Engineer: What surface does this nanobody cover on its target, the DUF1828 domain-containing protein from a Planctomycetaceae bacterium?

Analyst: It lies across several strands and the neighboring loops, and reaches a short stretch of helix. The surface mixes aliphatic and aromatic side chains with acidic ones. All structures and effects here come from a predictive model, not from measurement, so real binding may differ.

Engineer: The target sequence is MAVASNPDQIREQWRARLTDLIGQIQNWANNLGWATRQIDVSVDDSELGRYSLPALLIQEGGIRILVEPVTHSAPGADGVVDLYLMPGYDDIASLYSIEGDWKLHYMFPGTSAVATIRDAESKSLTCDSLREVLDEMKKNAV

The starting nanobody is QVQLQESGGGLVQAGGSLRLSCAASGSTDFIESMGWYRQAPGKQREFVAISRILGTYYAGSVKGRFTISRDNAKNTVYLQMNSLEPEDTAVYYCNVIVQVSRYWGQGTQVTVSA

Computed backbone of the complex, before any changes:
Amino acid sequence: MAVASNPDQIREQWRARLTDLIGQIQNWANNLGWATRQIDVSVDDSELGRYSLPALLIQEGGIRILVEPVTHSAPGADGVVDLYLMPGYDDIASLYSIEGDWKLHYMFPGTSAVATIRDAESKSLTCDSLREVLDEMKKNAV
Amino acid sequence: QVQLQESGGGLVQAGGSLRLSCAASGSTDFIESMGWYRQAPGKQREFVAISRILGTYYAGSVKGRFTISRDNAKNTVYLQMNSLEPEDTAVYYCNVIVQVSRYWGQGTQVTVSA
Repeated sequence: MAVASNPDQIREQWRARLTDLIGQIQNWANNLGWATRQIDVSVDDSELGRYSLPALLIQEGGIRILVEPVTHSAPGADGVVDLYLMPGYDDIASLYSIEGDWKLHYMFPGTSAVATIRDAESKSLTCDSLREVLDEMKKNAV
Repeated sequence: QVQLQESGGGLVQAGGSLRLSCAASGSTDFIESMGWYRQAPGKQREFVAISRILGTYYAGSVKGRFTISRDNAKNTVYLQMNSLEPEDTAVYYCNVIVQVSRYWGQGTQVTVSA
């Protein structure tokens, strides 16, 4: 018998990982001088149904950056979260969960494009790597 | 590598409609987002609309007039532009994110005459 997925477990585990990640980013961003506000987003997933996930708004002046869940499963990763400069573009940094670690990918000046997550230049997510992304996005927002 | 083919631009009178298309081919195993940006002469490129896995977003200046849609089987994104105004005149660029890589189209000209 093909065992039916346990959607409740997948949803709760994904939400829990996002809650931890969002809280950590919020704490770091606040310490870096950014205002933050946690928000709930409603998602309608074809495999998991409708449910709520946390997101985070990071703000300084007129600059708004949204931390938004993308998917709980992607090729080579068991979770994807984006940070992007609002409204809906300008710059995007991606966080990929690989083997229990959040890897930060961002196209800093001089970064080469690659075809896969495993080949991508990345940094572990830390307060300092978050600061670098926020600083660059702030410059690009002008 | 990913290749983008844009089409559907042209000249139209104010109040008219156009539909842009952008088809992605090549290494497209996981397309995270597909979107549209535009650049008018002498201005910075600006966001128009983006289709992400969990939602769509629009620039305020086009909301209600433009609709983005996506055909995942064809790896193609569309921009339906209704009620066009002269201020919509620009080169429209497709942007596609495949995992960690960003790709830009060559652009298609949209000209809206008064």

Numbering runs sequentially along each chain, with no antibody scheme. Calling the best design so far the parent, what does Phe30Asn do in the binder's CDR1?

Analyst: Phe30 rests against target Thr71, Ala74 and Pro75. The mutant is a far poorer predicted binder, so the parent stays. It has no reliable pose from which to read contacts, but a small polar amide is probably a poor substitute for a ring on this largely nonpolar patch.

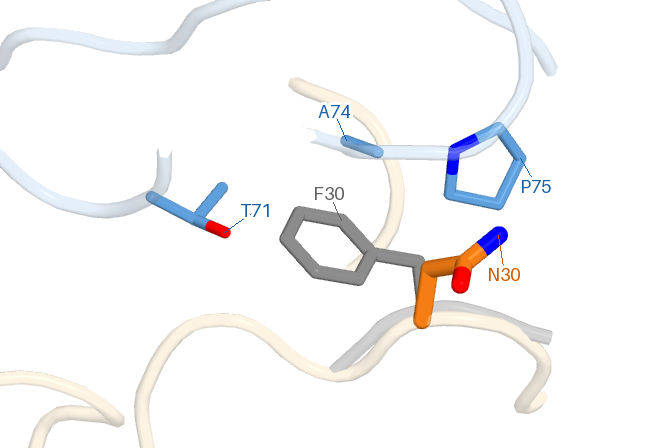
Phe30Asn laid onto the parent's pose near target Thr71, Ala74 and Pro75, with the old side chain gray, the new one orange and target residues blue. In every panel, a dashed line is a polar contact in that particular model; the discussion ignores those that don't recur across predictions.

Engineer: What about Glu32Lys, in the same loop?

Analyst: Glu32 touches target Val70 and sits near another negative charge, target Asp82. The mutation is predicted to be beneficial, and this mutant becomes the parent. Lys32 keeps the Val70 contact, forms a salt bridge with Asp82 and hydrogen bonds to target Ser94. Turning repulsion into attraction is the likely gain. Binder Phe30 also reaches target Val80, though binder Gln99 loses a hydrogen bond to the backbone of target Pro75.

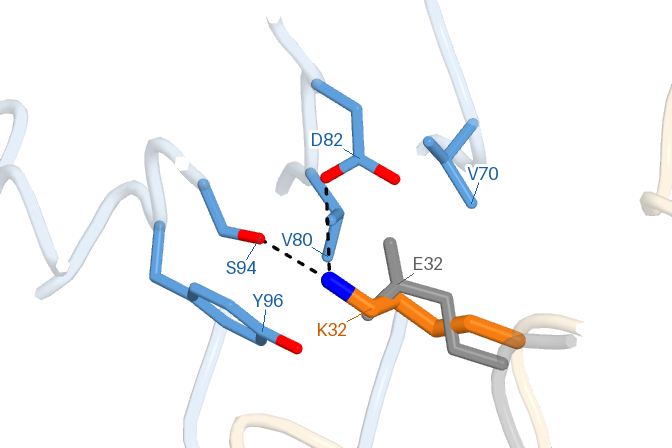
Glu32Lys with target Val70, Val80, Asp82, Ser94 and Tyr96.

Engineer: How does Phe30Ser fare on that background?

Analyst: The ring now lies among target Thr71, Ala74, Pro75, Val80 and Tyr96. Serine is strongly disfavored by the calculation and is not kept. No trustworthy pose emerges, but serine presumably leaves the ring's space unfilled.

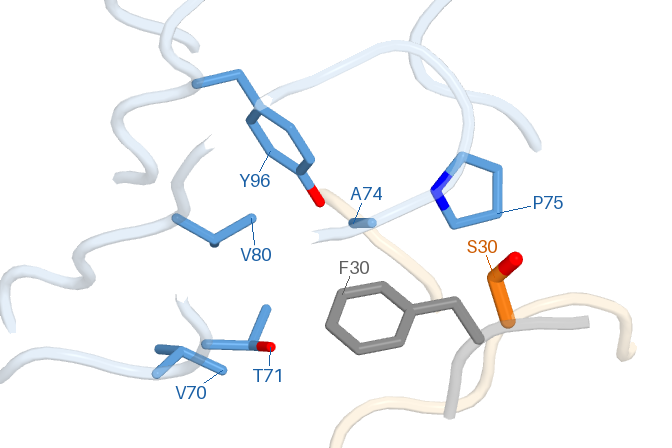
Phe30Ser beside target Thr71, Ala74, Pro75, Val80 and Tyr96.

Engineer: And Val100Gln, in the binder's CDR3?

Analyst: Val100 nestles against target Tyr96, His105 and Ile117. The modelled interface deteriorates, so valine stays. Gln100 only grazes those residues, along with target Ile92 and Ser94. A compact nonpolar side chain probably sits better here than a flexible amide that finds no hydrogen bond partner.

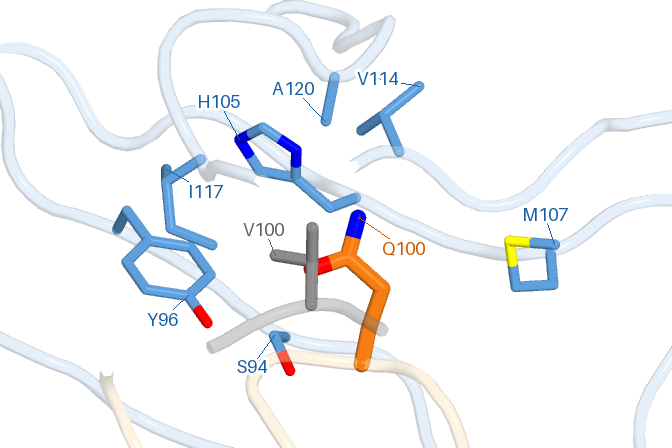
Val100Gln near target Ser94, Tyr96, His105 and Ile117.

Engineer: What happens with Lys32Val?

Analyst: Lys32 contacts target Val70, pairs with Asp82 and hydrogen bonds to Ser94. This mutant is predicted to bind worse and is set aside. Valine merely brushes Val70 and Asp82. Being short and uncharged, it supplies neither polar interaction, which likely explains the drop.

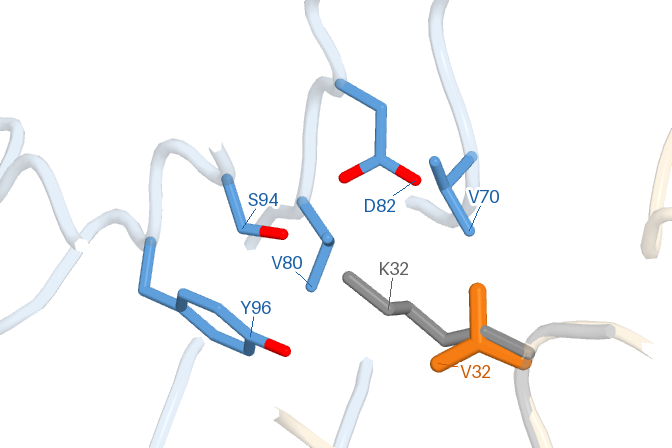
Lys32Val with target Val70, Asp82 and Ser94.

Engineer: What does Arg52Lys do in the binder's CDR2?

Analyst: Arg52 forms a salt bridge with target Glu68, and both packs against and hydrogen bonds to target Tyr84. Lysine is favored by the calculation, giving a new parent with Lys32 and Lys52. It retains the salt bridge and the Tyr84 packing, gives up that hydrogen bond and adds contact with target Tyr89. Elsewhere, binder Ile97 meets target Ile92, while some other contacts go. The slimmer charged tip may fit better beside these tyrosines.

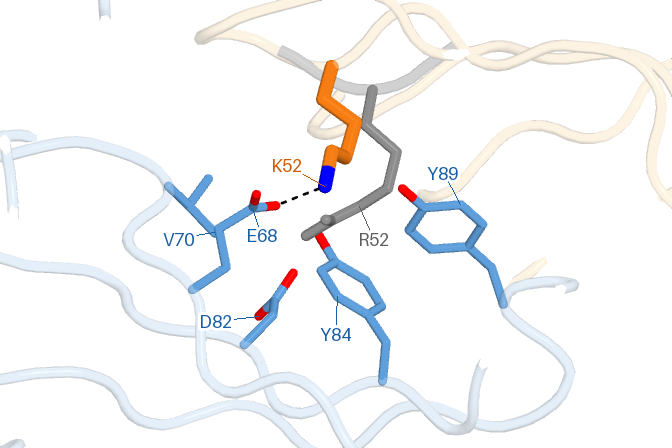
Arg52Lys among target Glu68, Tyr84 and Tyr89.

Engineer: And if the binder takes Lys32Leu?

Analyst: Lys32 still lies against target Val70 and bonds to Asp82 and Ser94. Leucine is predicted to be strongly deleterious, and the parent stands. It makes only glancing contact with target Val70 and Val80, and binder Phe30 loses target Tyr96. Nonpolar bulk apparently cannot replace the polar bonds, although the contacts do not fully explain the size of the drop.

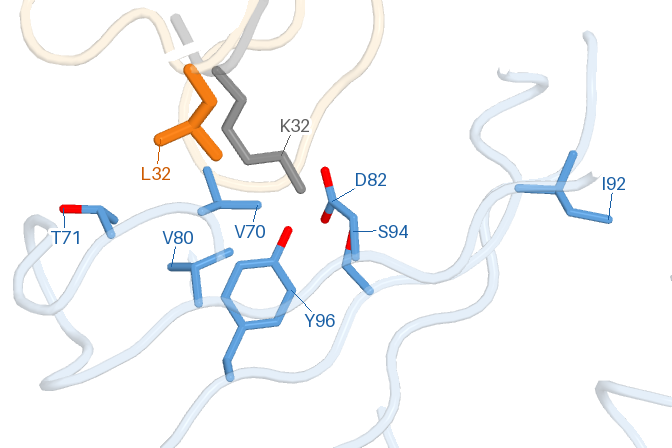
Lys32Leu near target Val70, Val80, Asp82 and Ser94.

Engineer: What about Ile97Pro, in CDR3?

Analyst: Binder Ile97 leans on target Ile92. The mutant is a poorer predicted binder, so it is dropped. Pro97 touches target Asp91 instead, and binder Lys32 and Arg102 gain salt bridges to that residue, with Arg102 also pairing with target Asp90. However, binder Tyr37 and Arg102 lose hydrogen bonds to the backbone of target Tyr89, and binder Phe30 loses target Tyr96. Proline may distort the base of CDR3, shifting the fit in a way that extra charge pairs cannot repay.

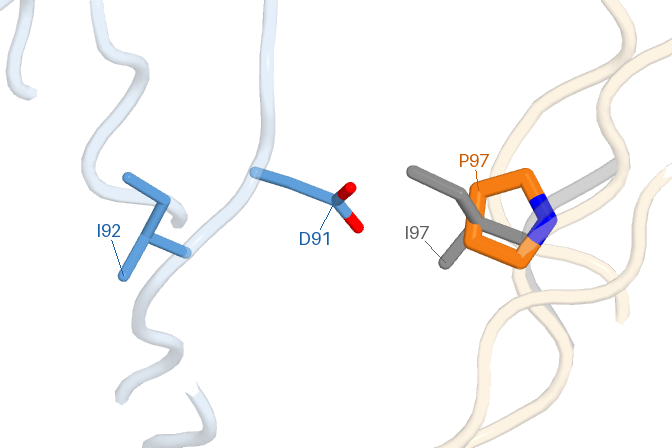
Ile97Pro beside target Asp91 and Ile92.

Engineer: How about Ile53Leu, in CDR2?

Analyst: Binder Ile53 sits against target Val70. The swap is predicted to be neutral, and the parent keeps isoleucine. Leucine makes the same contact, suggesting that either branching pattern serves.

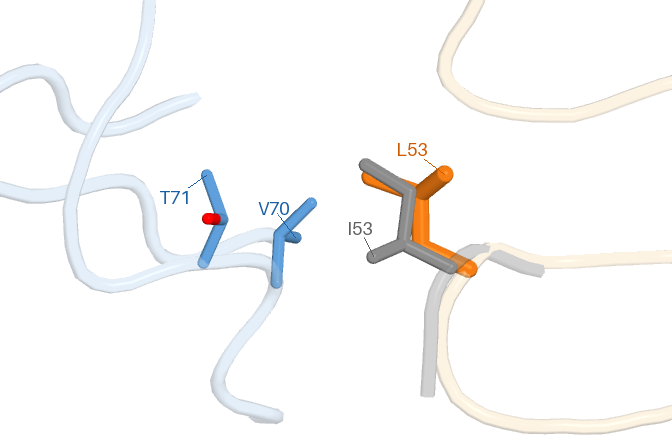
Ile53Leu next to target Val70 and Thr71.

Engineer: What does Phe30Val give?

Analyst: Phe30 spans target Thr71, Ala74, Pro75, Val80 and Tyr96. The modelled interface deteriorates sharply, and the mutation is discarded. Valine holds on to Pro75 alone. Nonpolar character is apparently insufficient without the ring's reach and shape.

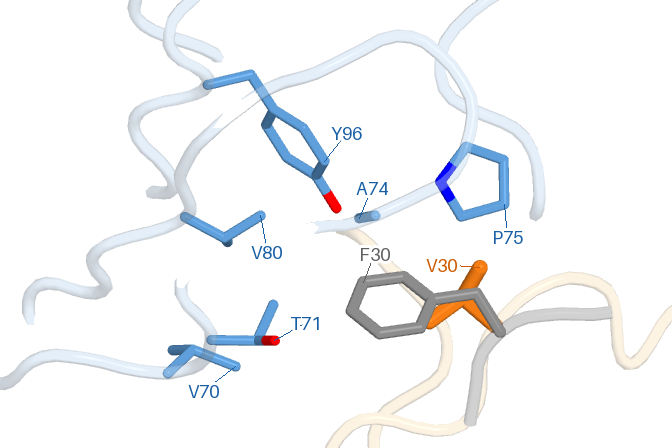
Phe30Val with target Thr71, Ala74, Pro75, Val80 and Tyr96.

Engineer: And Phe30Gly?

Analyst: That removes the whole side chain from the same target patch. The mutant is predicted to bind worse, so Phe30 remains. Gly30 hardly meets target Pro75, and the binder's framework loses Tyr37 hydrogen bonds to the backbone of target Gly88 and Tyr89, as well as Phe47 packing on Tyr89. Binder Lys52 gains bonds to target Tyr89 and Asp91, hinting at a shifted pose. Lost ring packing is the likely cost, but the contacts leave unclear why glycine suffers less than valine did.

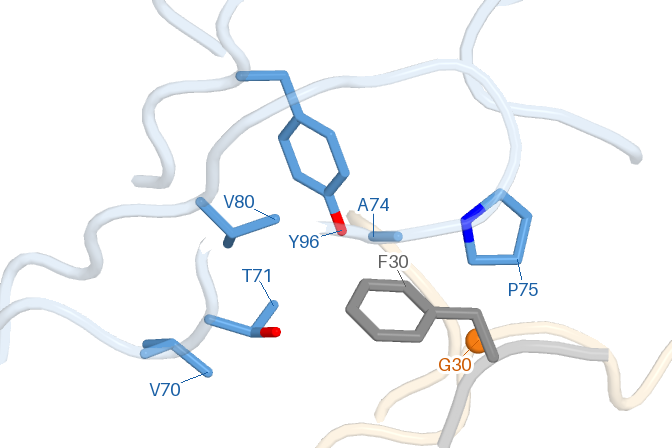
Phe30Gly near target Thr71, Ala74, Pro75, Val80 and Tyr96.

Engineer: What happens with Tyr57Ala, in CDR2?

Analyst: In this parent, binder Tyr57 only skims target Glu68 and Tyr89. The modelled interface improves, and Ala57 joins Lys32 and Lys52 in the new parent. Alanine packs against Tyr89, while binder Leu54 gains a backbone-to-backbone hydrogen bond with target Asp44. Removing a bulky, loosely engaged ring may let CDR2 settle closer.

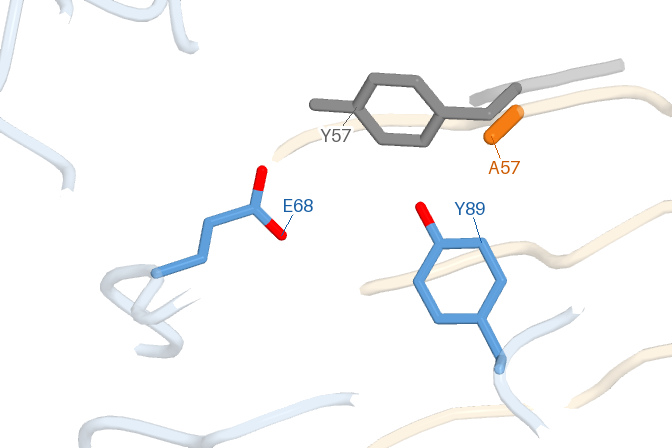
Tyr57Ala beside target Glu68 and Tyr89.

Engineer: And Tyr103Leu, in CDR3?

Analyst: Binder Tyr103 lightly brushes target Val114 and Ala115. The calculation is essentially indifferent, so the parent is unchanged. Leucine has no stable target contact, and binder Val100 loses its packing on target Tyr96. Position 103 seems too peripheral to matter much.

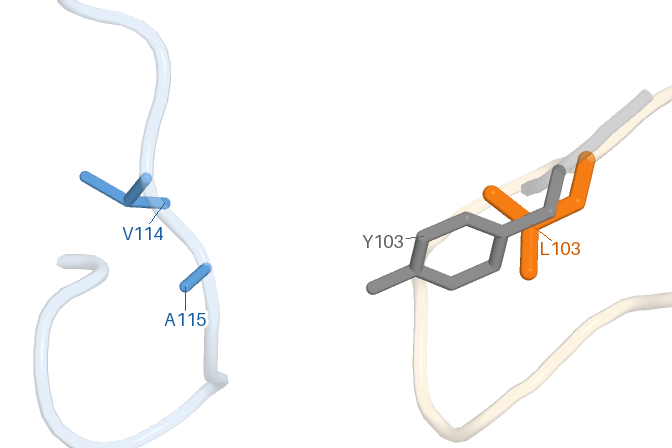
Tyr103Leu near target Val114 and Ala115.

Engineer: What about Lys32Arg?

Analyst: Lys32 combines packing on target Val70 with bonds to Asp82 and Ser94. Arginine is disfavored by the calculation, so lysine stays. Arg32 keeps both bonds and adds a hydrogen bond to target Tyr96, but no longer packs on Val70. Binder Phe30 also loses target Val80, and binder Gln99 loses its backbone hydrogen bond to Tyr96. The broader guanidinium group probably disturbs its neighbors, so charge alone seems insufficient.

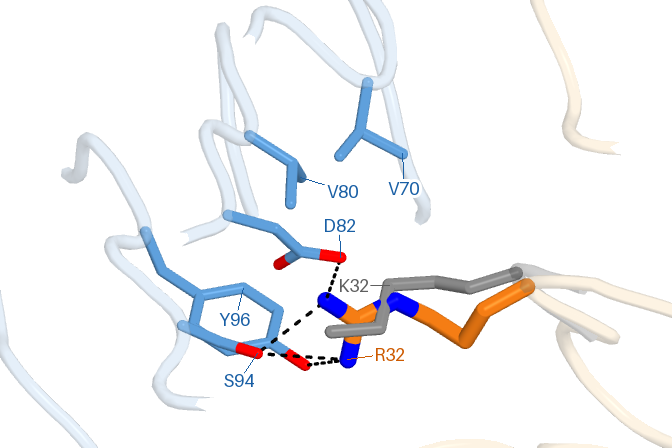
Lys32Arg among target Val70, Val80, Asp82, Ser94 and Tyr96.

Engineer: How does Val98Ile fare in CDR3?

Analyst: Binder Val98 has only a faint contact with target Ala115. The mutant is predicted to bind about as well as the parent and is not adopted. Isoleucine finds no lasting target contact, so its extra carbon appears to add nothing.

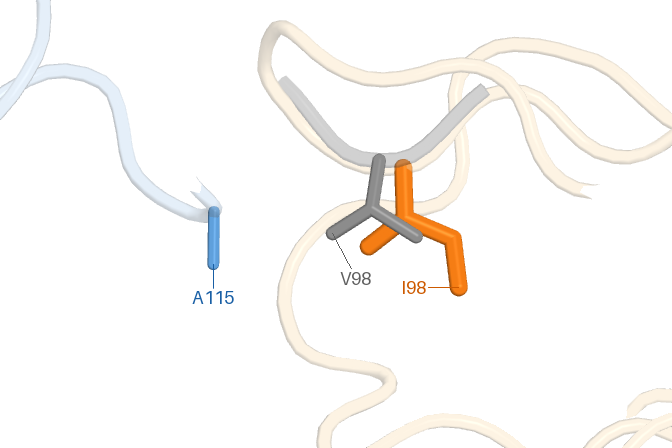
Val98Ile near target Ala115.

Engineer: And Ser101Lys, in the same loop?

Analyst: Binder Ser101 hydrogen bonds to the backbone of target Val114. The mutation is predicted to be neutral, and serine is retained. Lysine trades that bond for packing on target Ala115. Binder Val100 picks up target Ala115 and Thr116, while binder Gln99 loses its packing on target Ile117. These exchanges plausibly cancel out.

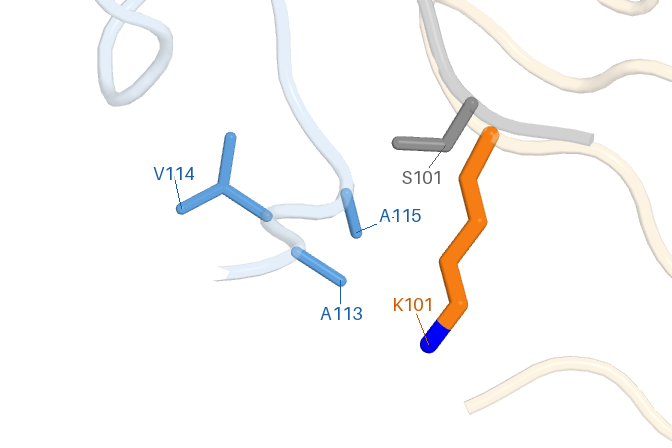
Ser101Lys with target Ala113, Val114 and Ala115.

Engineer: What does Phe30Tyr do?

Analyst: Phe30 fits among target Thr71, Ala74, Pro75, Val80 and Tyr96. Tyrosine is predicted to be deleterious and is not carried forward. It keeps Ala74 and Pro75 but loses the others, and the backbone hydrogen bond between binder Leu54 and target Asp44 disappears. The added hydroxyl may keep the ring from seating fully.

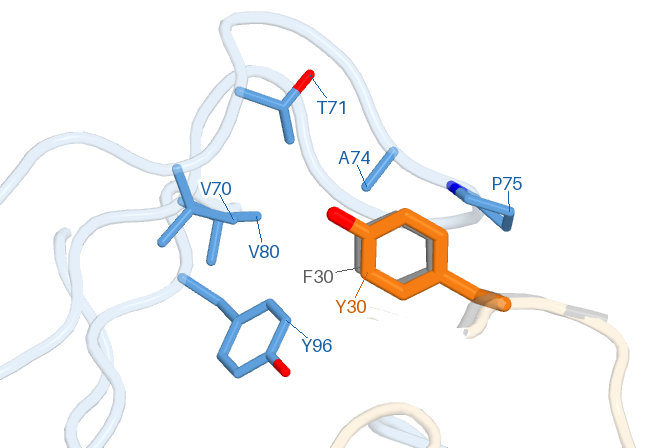
Phe30Tyr beside target Thr71, Ala74, Pro75, Val80 and Tyr96.

Engineer: Which design comes out best overall?

Analyst: The one carrying Glu32Lys, Arg52Lys and Tyr57Ala. It is a far better predicted binder than the start, with a confidently modelled interface.

Its sequence is QVQLQESGGGLVQAGGSLRLSCAASGSTDFIKSMGWYRQAPGKQREFVAISKILGTAYAGSVKGRFTISRDNAKNTVYLQMNSLEPEDTAVYYCNVIVQVSRYWGQGTQVTVSA

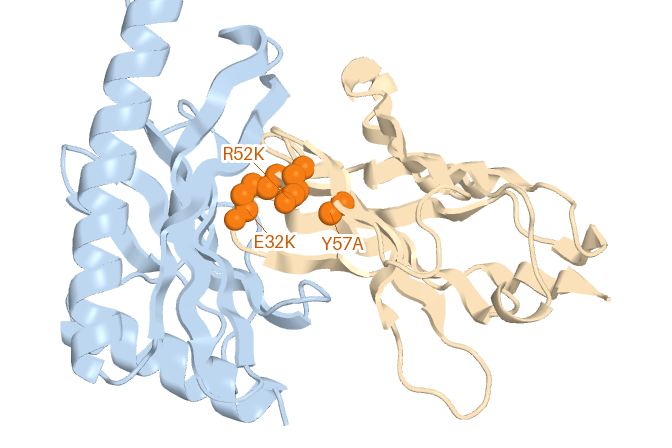
The final complex, with the target pale blue, the binder pale orange and side chains that differ from the start as orange spheres.

Engineer: So what does this target want from a binder?

Analyst: The predictions favor phenylalanine at binder position 30, filling the patch between target Thr71, Pro75, Val80 and Tyr96. They favor lysine at 32, facing target Asp82 and Ser94, and at 52, facing target Glu68, Tyr84 and Tyr89. At both positions lysine outperforms arginine. In the binder's CDR3, they prefer nonpolar Ile97 against target Ile92 and Val100 against target Tyr96 and His105, while at binder position 57 a small alanine suits target Tyr89.

Binder Tyr37, Phe47, Ile50, Leu54, Gln99 and Arg102 also support the modelled interface, though no mutant tests them directly. Binder positions 53, 98, 101 and 103 tolerate the substitutions tried. The predictions argue against small or polar replacements at 30, even tyrosine, against acidic or aliphatic residues at 32, and against proline at 97 or glutamine at 100.